# Fitting an antibody to an acidic helical surface

How can an antibody cover exposed hydrophobic side chains when they lie among carboxylates? Burying the former is favorable, but stripping water from the latter is costly unless the binder supplies hydrogen bonds or positive charge. That was the problem posed by a colicin D immunity protein domain-containing protein from Nocardiaceae. All structures and effects on binding here came from computation, not experiment.

Target sequence: MTKHQISVEAMLSQYRELIEAFVQEEISADDFETNFIRIFTNDKSQMPGSEFIILENLFFDVGDYVSDPVLRDSPEDLSGEQLRERAAVTYSKLFGLE

Starting antibody Fv: VH: QVQLQQSDAELVKPGASVKISCKASGYTLTKKALHWVKQKPEQGLEWIGYIDPKYDVIKYNEKFKGKATLTADKSSSTAYMQLNSLTSEDSAVYFCKMHKPGYWGQGTTLTVSS VL: DIVMTQSQKFMSTSLGNRVSVTCKASQNIEDNLAWFQQKPGQSPKTLIYSASNRHSGVPDRFTGSGSGTDFTLTINNVQSEDLAEYFCQQYYVPPYTFGGGTKLEIK

Predicted starting complex, target first:
């Protein structure tokens, strides 16, 4: 593996279990939001590239998540199930090609 | 209807600082990240960075670290970009842009002249 | 930094024609490319994202194609309101860089 690939794997290793647990319905969307944001905002190993963009796009999807259905007032707002679908696509892009 | 209203054009001297505002209306500022973009006359656009007021996340293009400072005031639904130590290279039109949906502010023209 | 090159700064066409604006990336960016339209005196407007997906409300005469390093925005049946400058942007790797622009004129 190249130095870049090793650094990308270090970055991705912080997210794999969390995203997988959310996709498999082992944690709630609220728990996913809290833990994903904590990791993303404290991530010292972020590496430029398509993998980071995939994670950053999920960060923006988390930003669109609105837990209370009554407060969803925009077509861009996501339910917990819609966020899970976005996380599943993310998981496939990052980890599902093996 | 969602609108991003930017502050008026600025004419400033080299070495000064300026703070450009971007006020969201018809929309809650803290719901979406905002990007800032620089456009010089007859040139392309440059990405400066984004601020996400919901999660207090700020990301800068390395070129603009130390030049630009992004902030937001949630109570007034206004985002700000401060530019420091101005030179003629900072003369440009500056846009704020919502991450999603892709609404743009009308632009703020900054002229730095001696 | 990834350099985005739009080799044609100016293009001229007639109403109803088909025109193609090209954009080249200095390295593989997969499909992480957007196209923007900027009319004189106005702010940019998003046309295309992910190389080929039209943004909401964009007429279907605008199409995007390409992947990797070579990208094309095609405008079919050019209308008078298409008089604008067109920019590509990569969002593969920060800083998210833009092409230099292509000004489309209607003669």
């Amino acid at each position: 593996m190249t130095k870049h690939q090793i650094s990308v794997e270090a970055m991705l290793s912080q997210y794999r279990e969390l995203i997988e647990a959310f996709v498999q319905e082992e944690i709630s969307a609220d728990d996913f939001e809290t833990n994903f944001i904590r990791i993303f905002t404290n991530d010292k190993s972020q590496m430029p590239g398509s993998e980071f963009i995939i994670l950053e796009n999920l960060f923006f999807d988390v930003g669109d998540y609105v837990s209370d259905p009554v407060l969803r007032d925009s077509p861009e707002d996501l339910s917990g199930e819609q966020l899970r679908e976005r996380a599943a696509v993310t998981y496939s892009k990052l980890f599902g090609l093996e | 209807q969602v609108q991003l209203q930017q502050s008026d054009a600025e004419l400033v001297k080299p070495g000064a600082s300026v703070k450009i505002s971007c006020k969201a209306s018809g929309y809650t500022l803290t719901k979406k990240a905002l990007h800032w973009v620089k456009q010089k006359p007859e040139q392309g656009l440059e990405w400066i960075g984004y601020i996400d007021p919901k999660y207090d996340v700020i990301k800068y293009n390395e070129k603009f670290k130390g030049k630009a400072t992004l902030t937001a005031d949630k109570s007034s639904s206004t985002a700000y970009m401060q530019l420091n130590s101005l030179t003629s290279e900072d003369s440009a039109v500056y846009f704020c842009k919502m991450h999603k949906p892709g609404y743009w502010g009308q632009g703020t023209t900054l002229t730095v002249s001696s | 930094d990834i350099v985005m090159t739009q080799s044609q700064k100016f293009m001229s066409t007639s109403l109803g024609n088909r025109v193609s604006v090209t954009c080249k990336a200095s390295q593989n960016i997969e499909d992480n490319l957007a196209w923007f339209q900027q009319k004189p005196g106005q702010s940019p407007k998003t046309l295309i994202y992910s190389a080929s997906n039209r943004h909401s409300g964009v007429p279907d005469r605008f199409t995007g194609s390409g992947s990797g390093t070579d990208f094309t925005l095609t405008i079919n049946n050019v209308q008078s309101e298409d008089l604008a400058e067109y920019f590509c942007q990569q969002y593969y790797v920060p800083p998210y860089t833009f092409g230099g622009g292509t000004k489309l004129e209607i003669k």

The prefixes H: and L: mark the heavy and light chains, and unprefixed residues belong to the target. Numbering is sequential along each chain, not by an antibody scheme.

In the starting model, H:Ala33, H:Tyr50 and H:His99 lay against Phe60, while H:Asp52, H:Tyr55 and H:Val57 lay against Phe59. Lysines in CDR-H1 paired with Asp64, Asp73 and Asp77, and CDR-L3 reached Ile53 and Glu56. This design was the first lead, and each new one was built from the lead of the moment and compared with it.

## 1. H:Y50N, H:Y55T, L:Y92S and L:Y96F

With these four substitutions, predicted binding was far weaker. In CDR-H2, H:Tyr50 had hydrogen-bonded to Glu56 and rested on Phe60, while H:Tyr55 had bonded to Glu33 and the Val62 backbone and covered Ile37, Phe59 and Gly63. In CDR-L3, L:Tyr92 had met Ile53 and L:Tyr96 had bonded to Glu56. The variant could not be placed reliably, and no single tyrosine could be blamed.

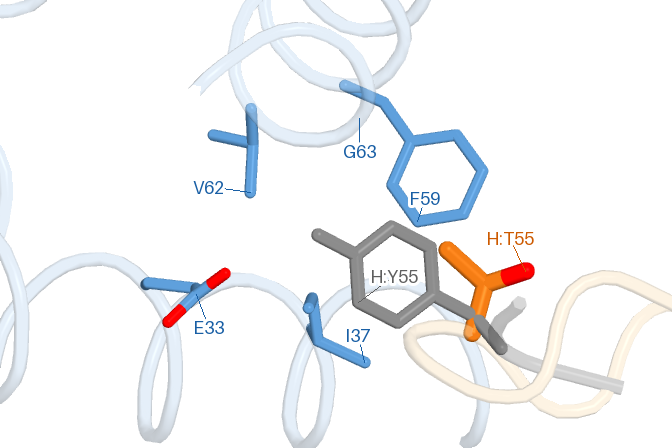
H:Y55T beside Glu33, Ile37, Phe59, Val62 and Gly63, with the old side chain gray, the new one orange and target residues blue. Dashes in these pictures mark polar contacts in a single prediction; only those that persist from model to model count as bonds in the text.

## 2. H:H99R

Arginine at this CDR-H3 position came out behind in the prediction. H:His99 had rested against Phe60, and the variant had no dependable binding geometry. Although the target is acidic, this spot probably suited a compact ring better than a long, charged chain.

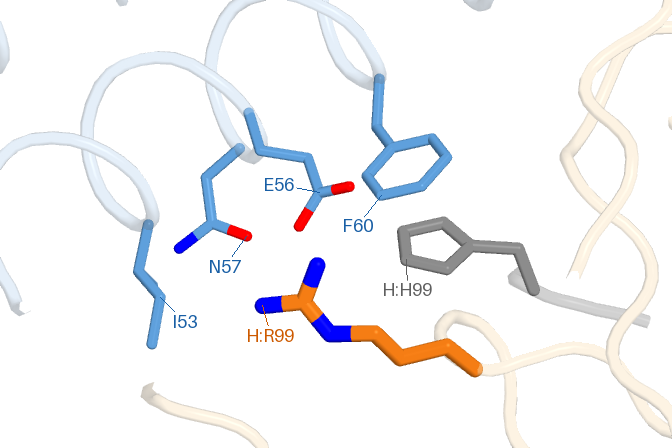
H:H99R laid onto the earlier design's pose, near Ile53, Glu56, Asn57 and Phe60.

## 3. H:T28D and H:K100N

This pair left predicted binding about level, and the lead was kept. Position H:28, in CDR-H1, made no lasting target contact with either residue. In CDR-H3, H:Lys100 had sat near the like-charged Arg86, whereas asparagine hydrogen-bonded to Asp64 and lay against Glu76. The chemistry looked better matched, yet no net gain followed.

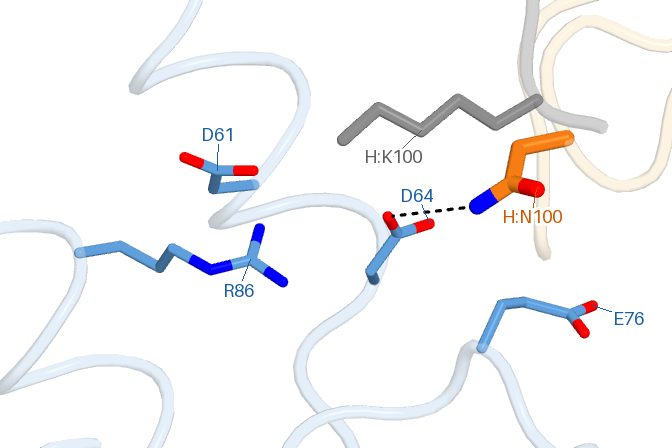
H:K100N among Asp61, Asp64, Glu76 and Arg86.

## 4. H:A33S, L:E30L, L:Y92I and L:V93D

A large predicted loss followed these substitutions. H:Ala33 had contacted Phe60, L:Tyr92 had covered Ile53, L:Val93 had grazed it, and L:Glu30 had no regular partner. With the variant's position uncertain, one could only suspect that serine and aspartate were too polar for their hydrophobic neighbors, or that the tyrosine ring was missed.

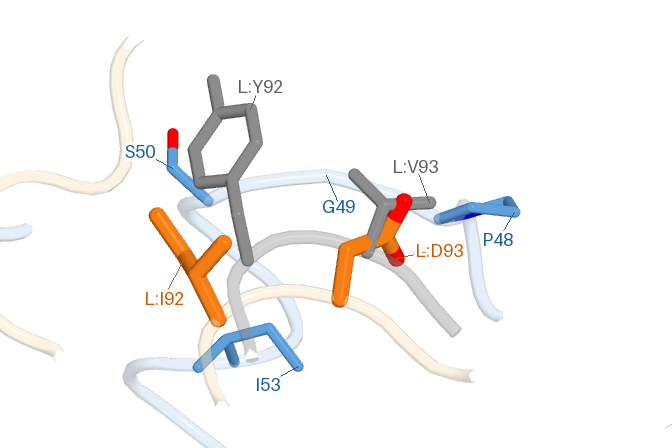
L:Y92I and L:V93D near Pro48, Gly49, Ser50 and Ile53.

## 5. H:Y50K and L:Y91H

The design ranked far lower in the prediction and yielded no trustworthy complex. L:Tyr91, in CDR-L3, had not engaged the target consistently, so suspicion fell mainly on H:50. Lysine could in principle pair with Glu56, but it lacks the flat face that tyrosine had offered Phe60.

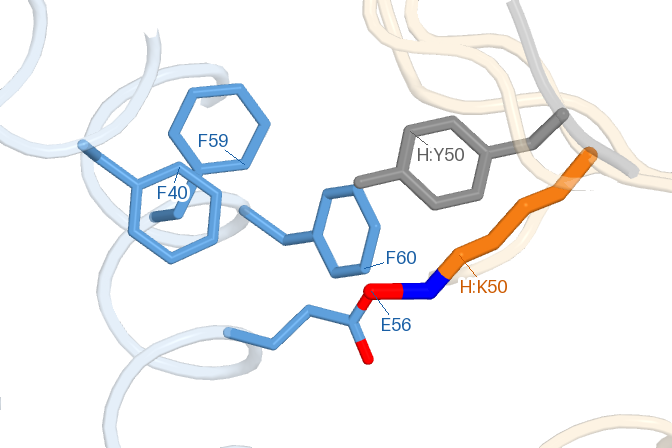
H:Y50K with Phe40, Glu56, Phe59 and Phe60.

## 6. H:D52F and H:H99W

Predicted binding was much weaker with these two aromatic residues. H:Asp52 had lain against Phe59 and H:His99 against Phe60, but the variant found no clear placement. Tryptophan may have been too bulky where arginine had already lost ground, and the effect of the phenylalanine could not be separated out.

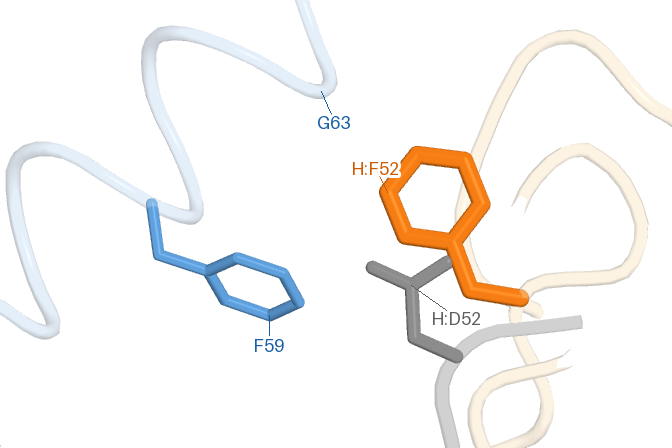
H:D52F next to Phe59 and Gly63.

## 7. H:Y55K and H:V57S

These CDR-H2 substitutions came out far behind in the prediction. Both original residues had covered Phe59, and H:Tyr55 had also reached Ile37 and bonded to Glu33. No reliable geometry emerged. Lysine might complement Glu33, but together the replacements probably offered too little nonpolar surface.

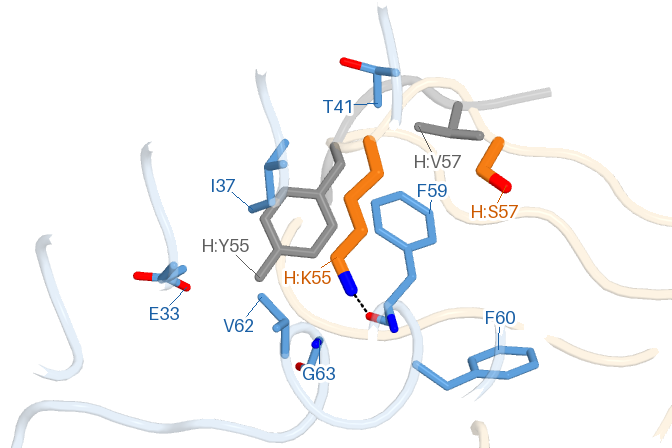
H:Y55K and H:V57S facing Glu33, Ile37, Thr41, Phe59, Phe60, Val62 and Gly63.

## 8. H:Y50I and H:D52G

The result was a large predicted loss, with the binding mode unresolved. Isoleucine is hydrophobic but cannot supply the hydrogen bond that H:Tyr50 had made to Glu56. Glycine removed a side chain from beside Phe59 and may have loosened the loop. Either could have contributed.

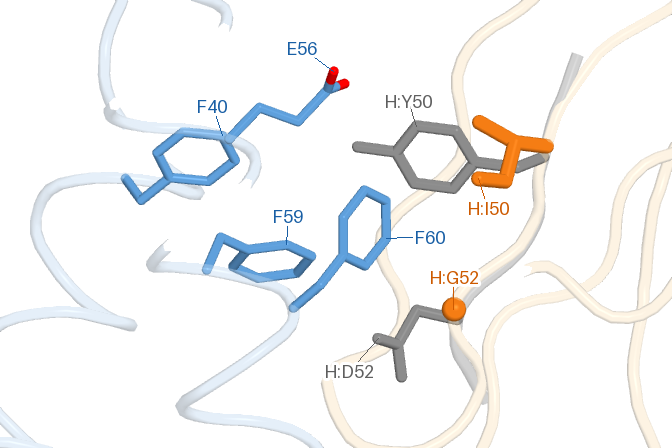
H:Y50I and H:D52G near Phe40, Glu56, Phe59 and Phe60.

## 9. H:Y55R, H:K100R, L:E30N and L:Y92G

This combination ranked far below the current lead in predicted binding. It removed the rings that had covered Ile37, Phe59 and Ile53, kept a positive charge at H:100, which had been near Arg86, and neutralized the unpaired L:Glu30. The variant could not be positioned with confidence, but the added net positive charge evidently did not compensate.

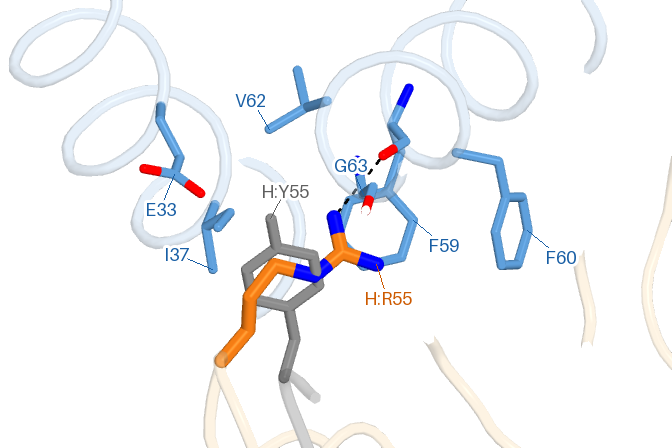
H:Y55R with Glu33, Ile37, Phe59, Phe60, Val62 and Gly63.

## 10. H:T28D, H:D52F, L:I29V and L:V93A

These substitutions brought a predicted gain, and all four were carried forward in the new lead. H:Phe52 kept the contact with Phe59 and extended to Gly63, plausibly a better fit than a carboxylate against nonpolar surface. L:Ala93 settled against Ile53, which valine had only brushed. Positions H:28 and L:29 stayed out of steady contact, and H:Lys31 lost its salt bridges to Asp73 and Asp77.

No substitution could be credited alone. However, H:D52F had also been in design 6, so that loss now pointed more toward H:H99W.

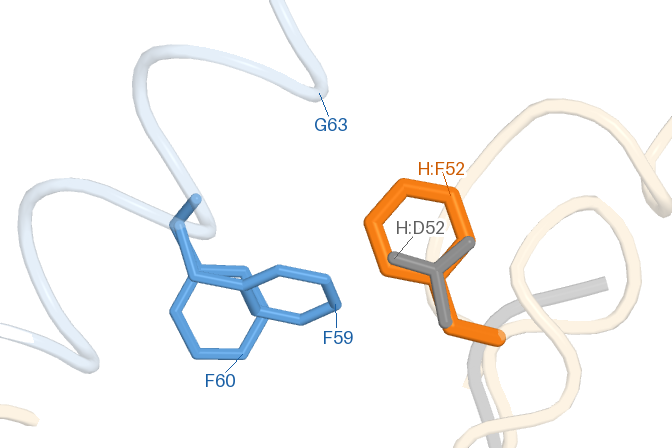
H:D52F beside Phe59, Phe60 and Gly63.

## 11. H:Y55T

On its own, this substitution made predicted binding far weaker. Tyrosine had spanned Ile37 and Phe59 while bonding to Glu33, and without it no convincing complex formed in the model. Threonine also has a hydroxyl, but was probably too short to do both jobs. With the ring isolated as a variable, the losses in designs 1, 7 and 9 had a likely common contributor.

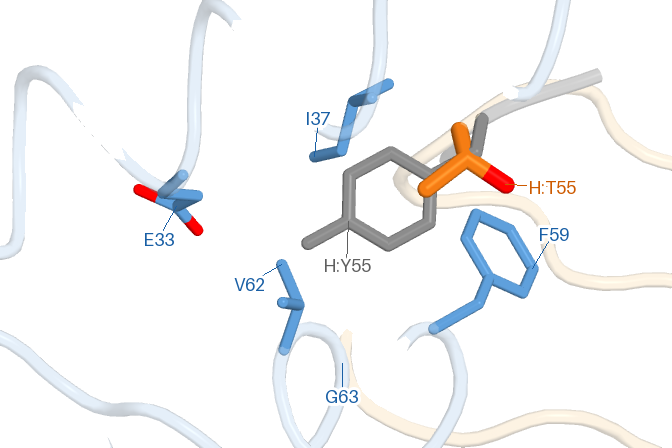
H:Y55T near Glu33, Ile37, Phe59, Val62 and Gly63.

## 12. L:E30D and L:N32K

The CDR-L1 pair came out ahead in the prediction and became part of the lead. L:Glu30 had by now formed a salt bridge with Lys93, which aspartate preserved. Lysine at L:32 only skimmed Asn57, as asparagine had. The new contact lay elsewhere, a backbone hydrogen bond between L:Tyr92 and Asn57. The light chain may have seated better, though the substituted residues' own contacts did not explain the gain.

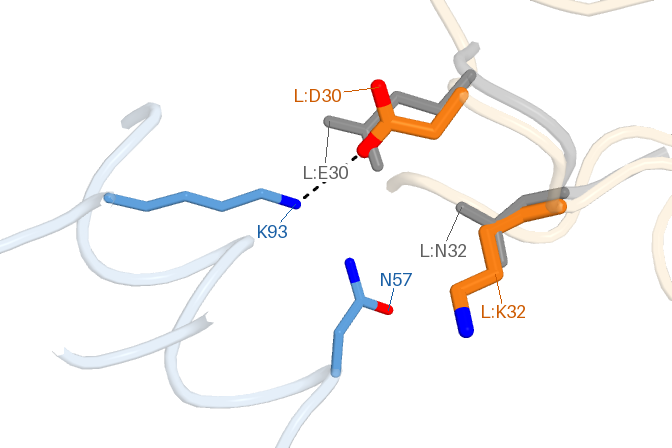
L:E30D and L:N32K with Asn57 and Lys93.

## 13. H:K100R and L:A93V

Predicted binding was much weaker after these two changes. In the current lead, H:Lys100 formed a salt bridge with Asp64 and lay against Glu76. Arginine kept those contacts and added a bridge to Asp61, but came close to Arg86. The restored L:Val93 still met Ile53.

Elsewhere, H:Lys32 gained a bridge to Asp64 and H:Tyr55 reached Gly63, while H:Tyr50 left Phe59 and the L:Tyr92 bond to Asn57 disappeared. Extra salt bridges thus did not ensure a better design. Charge repulsion or a shifted fit may have outweighed them.

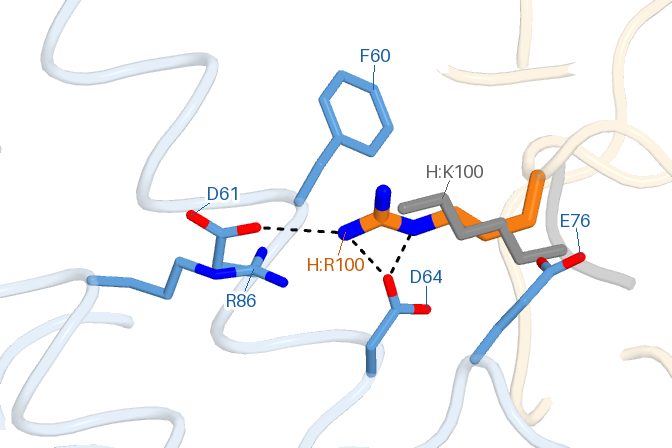
H:K100R among Phe60, Asp61, Asp64, Glu76 and Arg86.

## 14. H:Y50R, H:Y55L, L:K32T and L:P94L

This design fell far behind in the prediction, and its placement was unreliable. L:Lys32 and L:Pro94 had only fringe contacts with Asn57 and Glu56, respectively, so the two tyrosines were the likelier cause. Arginine offers hydrogen bonding and leucine offers hydrophobic bulk, but neither combines a ring for Phe59 with a hydroxyl for a neighboring glutamate.

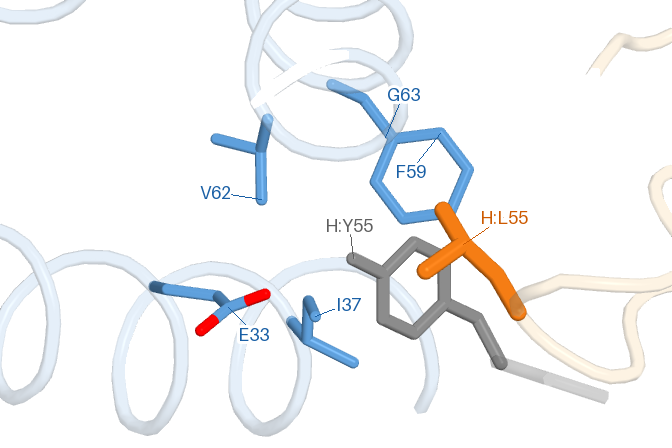
H:Y55L facing Glu33, Ile37, Phe59, Val62 and Gly63.

## 15. H:K100N

Asparagine ranked higher in predicted binding, and the design became the current lead. The lysine's salt bridge to Asp64 gave way to hydrogen bonds with Asp64, Ser74 and Asp77, while packing against Asp64 and Glu76 remained. A short, neutral amide probably suited this spot because it could engage the acidic groups without repelling Arg86.

In design 3, alongside H:T28D, the same substitution had brought no gain and had not reached Ser74 or Asp77. Its value apparently depended on the rest of the interface.

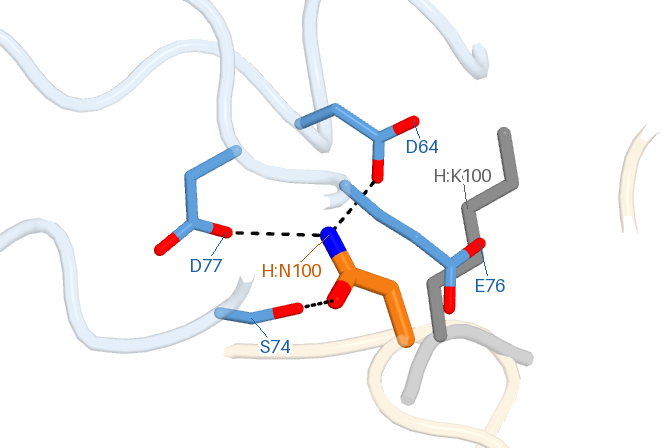
H:K100N with Asp64, Ser74, Glu76 and Asp77.

## 16. H:L34M, H:N100R, H:G102S and L:Y91E

A predicted loss came with this set. Arginine at H:100 still lay against Glu76 but gave up the asparagine's hydrogen bonds, the likeliest cause. Position H:34 remained out of contact, while H:102 and L:91 still only grazed Glu76 and Asn57, respectively. A new contact between L:Pro94 and Glu56 did not make up the difference.

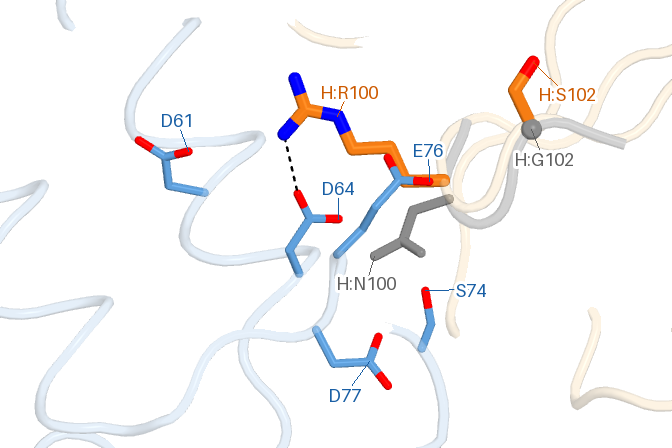
H:N100R and H:G102S near Asp61, Asp64, Ser74, Glu76 and Asp77.

## 17. H:H99Y

Tyrosine here left predicted binding far weaker. It lost the histidine's contact with Phe60 and made only a glancing one with Glu76. Together with the arginine and tryptophan variants, this suggested that the space beside Phe60 did not accommodate larger side chains, aromatic or otherwise.

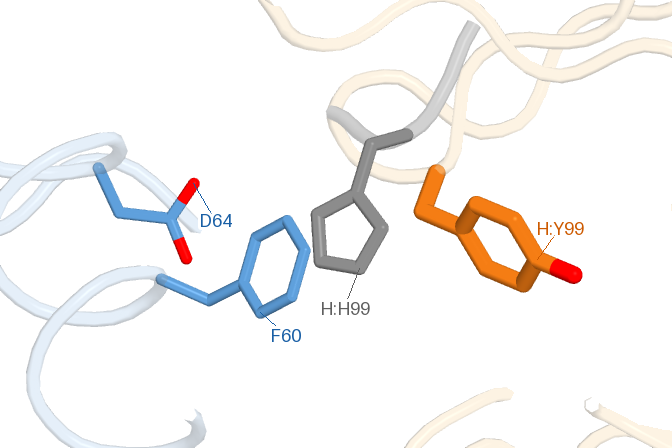
H:H99Y beside Phe60 and Asp64.

## 18. H:Y50Q

This substitution produced a large predicted loss. H:Tyr50 had bonded to Glu56 and covered Phe59 and Phe60, and the variant had no well-defined position on the target. Glutamine can donate a hydrogen bond, so the missing ring, with its reach and rigidity, was the probable cause. That reading also fitted the earlier designs with asparagine, lysine, isoleucine or arginine here.

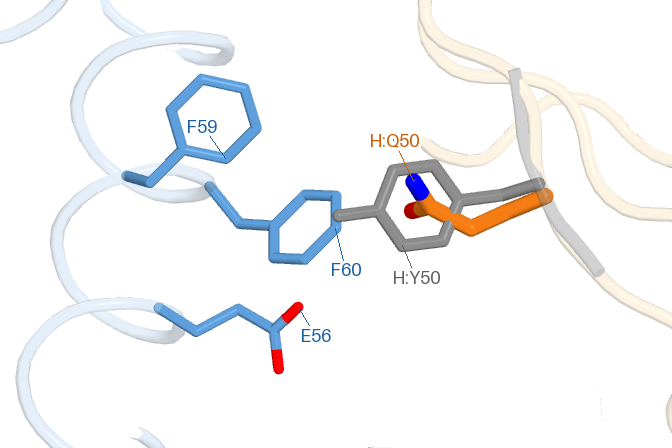
H:Y50Q with Glu56, Phe59 and Phe60.

## What the target asks of a binder

Design 15 was the best overall, with a confidently modelled interface and predicted binding far stronger than at the start. It carried H:T28D, H:D52F, H:K100N, L:I29V, L:E30D, L:N32K and L:V93A.

Final sequence: VH: QVQLQQSDAELVKPGASVKISCKASGYDLTKKALHWVKQKPEQGLEWIGYIFPKYDVIKYNEKFKGKATLTADKSSSTAYMQLNSLTSEDSAVYFCKMHNPGYWGQGTTLTVSS VL: DIVMTQSQKFMSTSLGNRVSVTCKASQNVDDKLAWFQQKPGQSPKTLIYSASNRHSGVPDRFTGSGSGTDFTLTINNVQSEDLAEYFCQQYYAPPYTFGGGTKLEIK

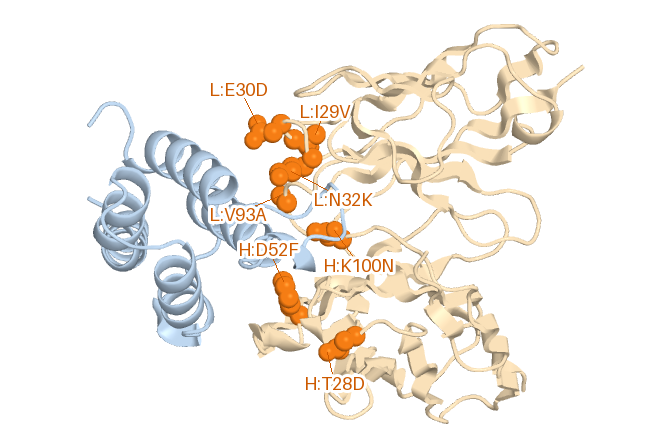
The whole final complex, with the target pale blue, the binder pale orange and side chains that differ from the start as orange spheres.

The predictions favored aromatic cover for Phe59, Phe60 and Ile37, with hydrogen bonds to the bordering glutamates. Tyrosines at H:50 and H:55 did both, reaching Glu56 and Glu33, and every design that replaced either ranked far lower. Histidine was preferred at H:99 against Phe60. H:Ala33, H:Phe52 and H:Val57 completed this patch, and L:Tyr92 and L:Ala93 covered Ile53, although none of these was tested alone.

At Asp64, Ser74 and Asp77, the predictions favored a small neutral hydrogen-bonding residue, asparagine at H:100. Salt bridges lay around the edge, pairing H:Lys32 with Asp77, H:Lys54 with Glu33 and L:Asp30 with Lys93. L:Lys32 ended up near the like-charged Arg86, so not every retained residue was necessarily ideal.

The predictions argued against replacing the CDR-H2 tyrosines, enlarging H:99, or placing arginine at H:100. On this acidic surface, they favored well-fitted rings and neutral hydrogen bonds at the center, with charge pairs mainly at the rim.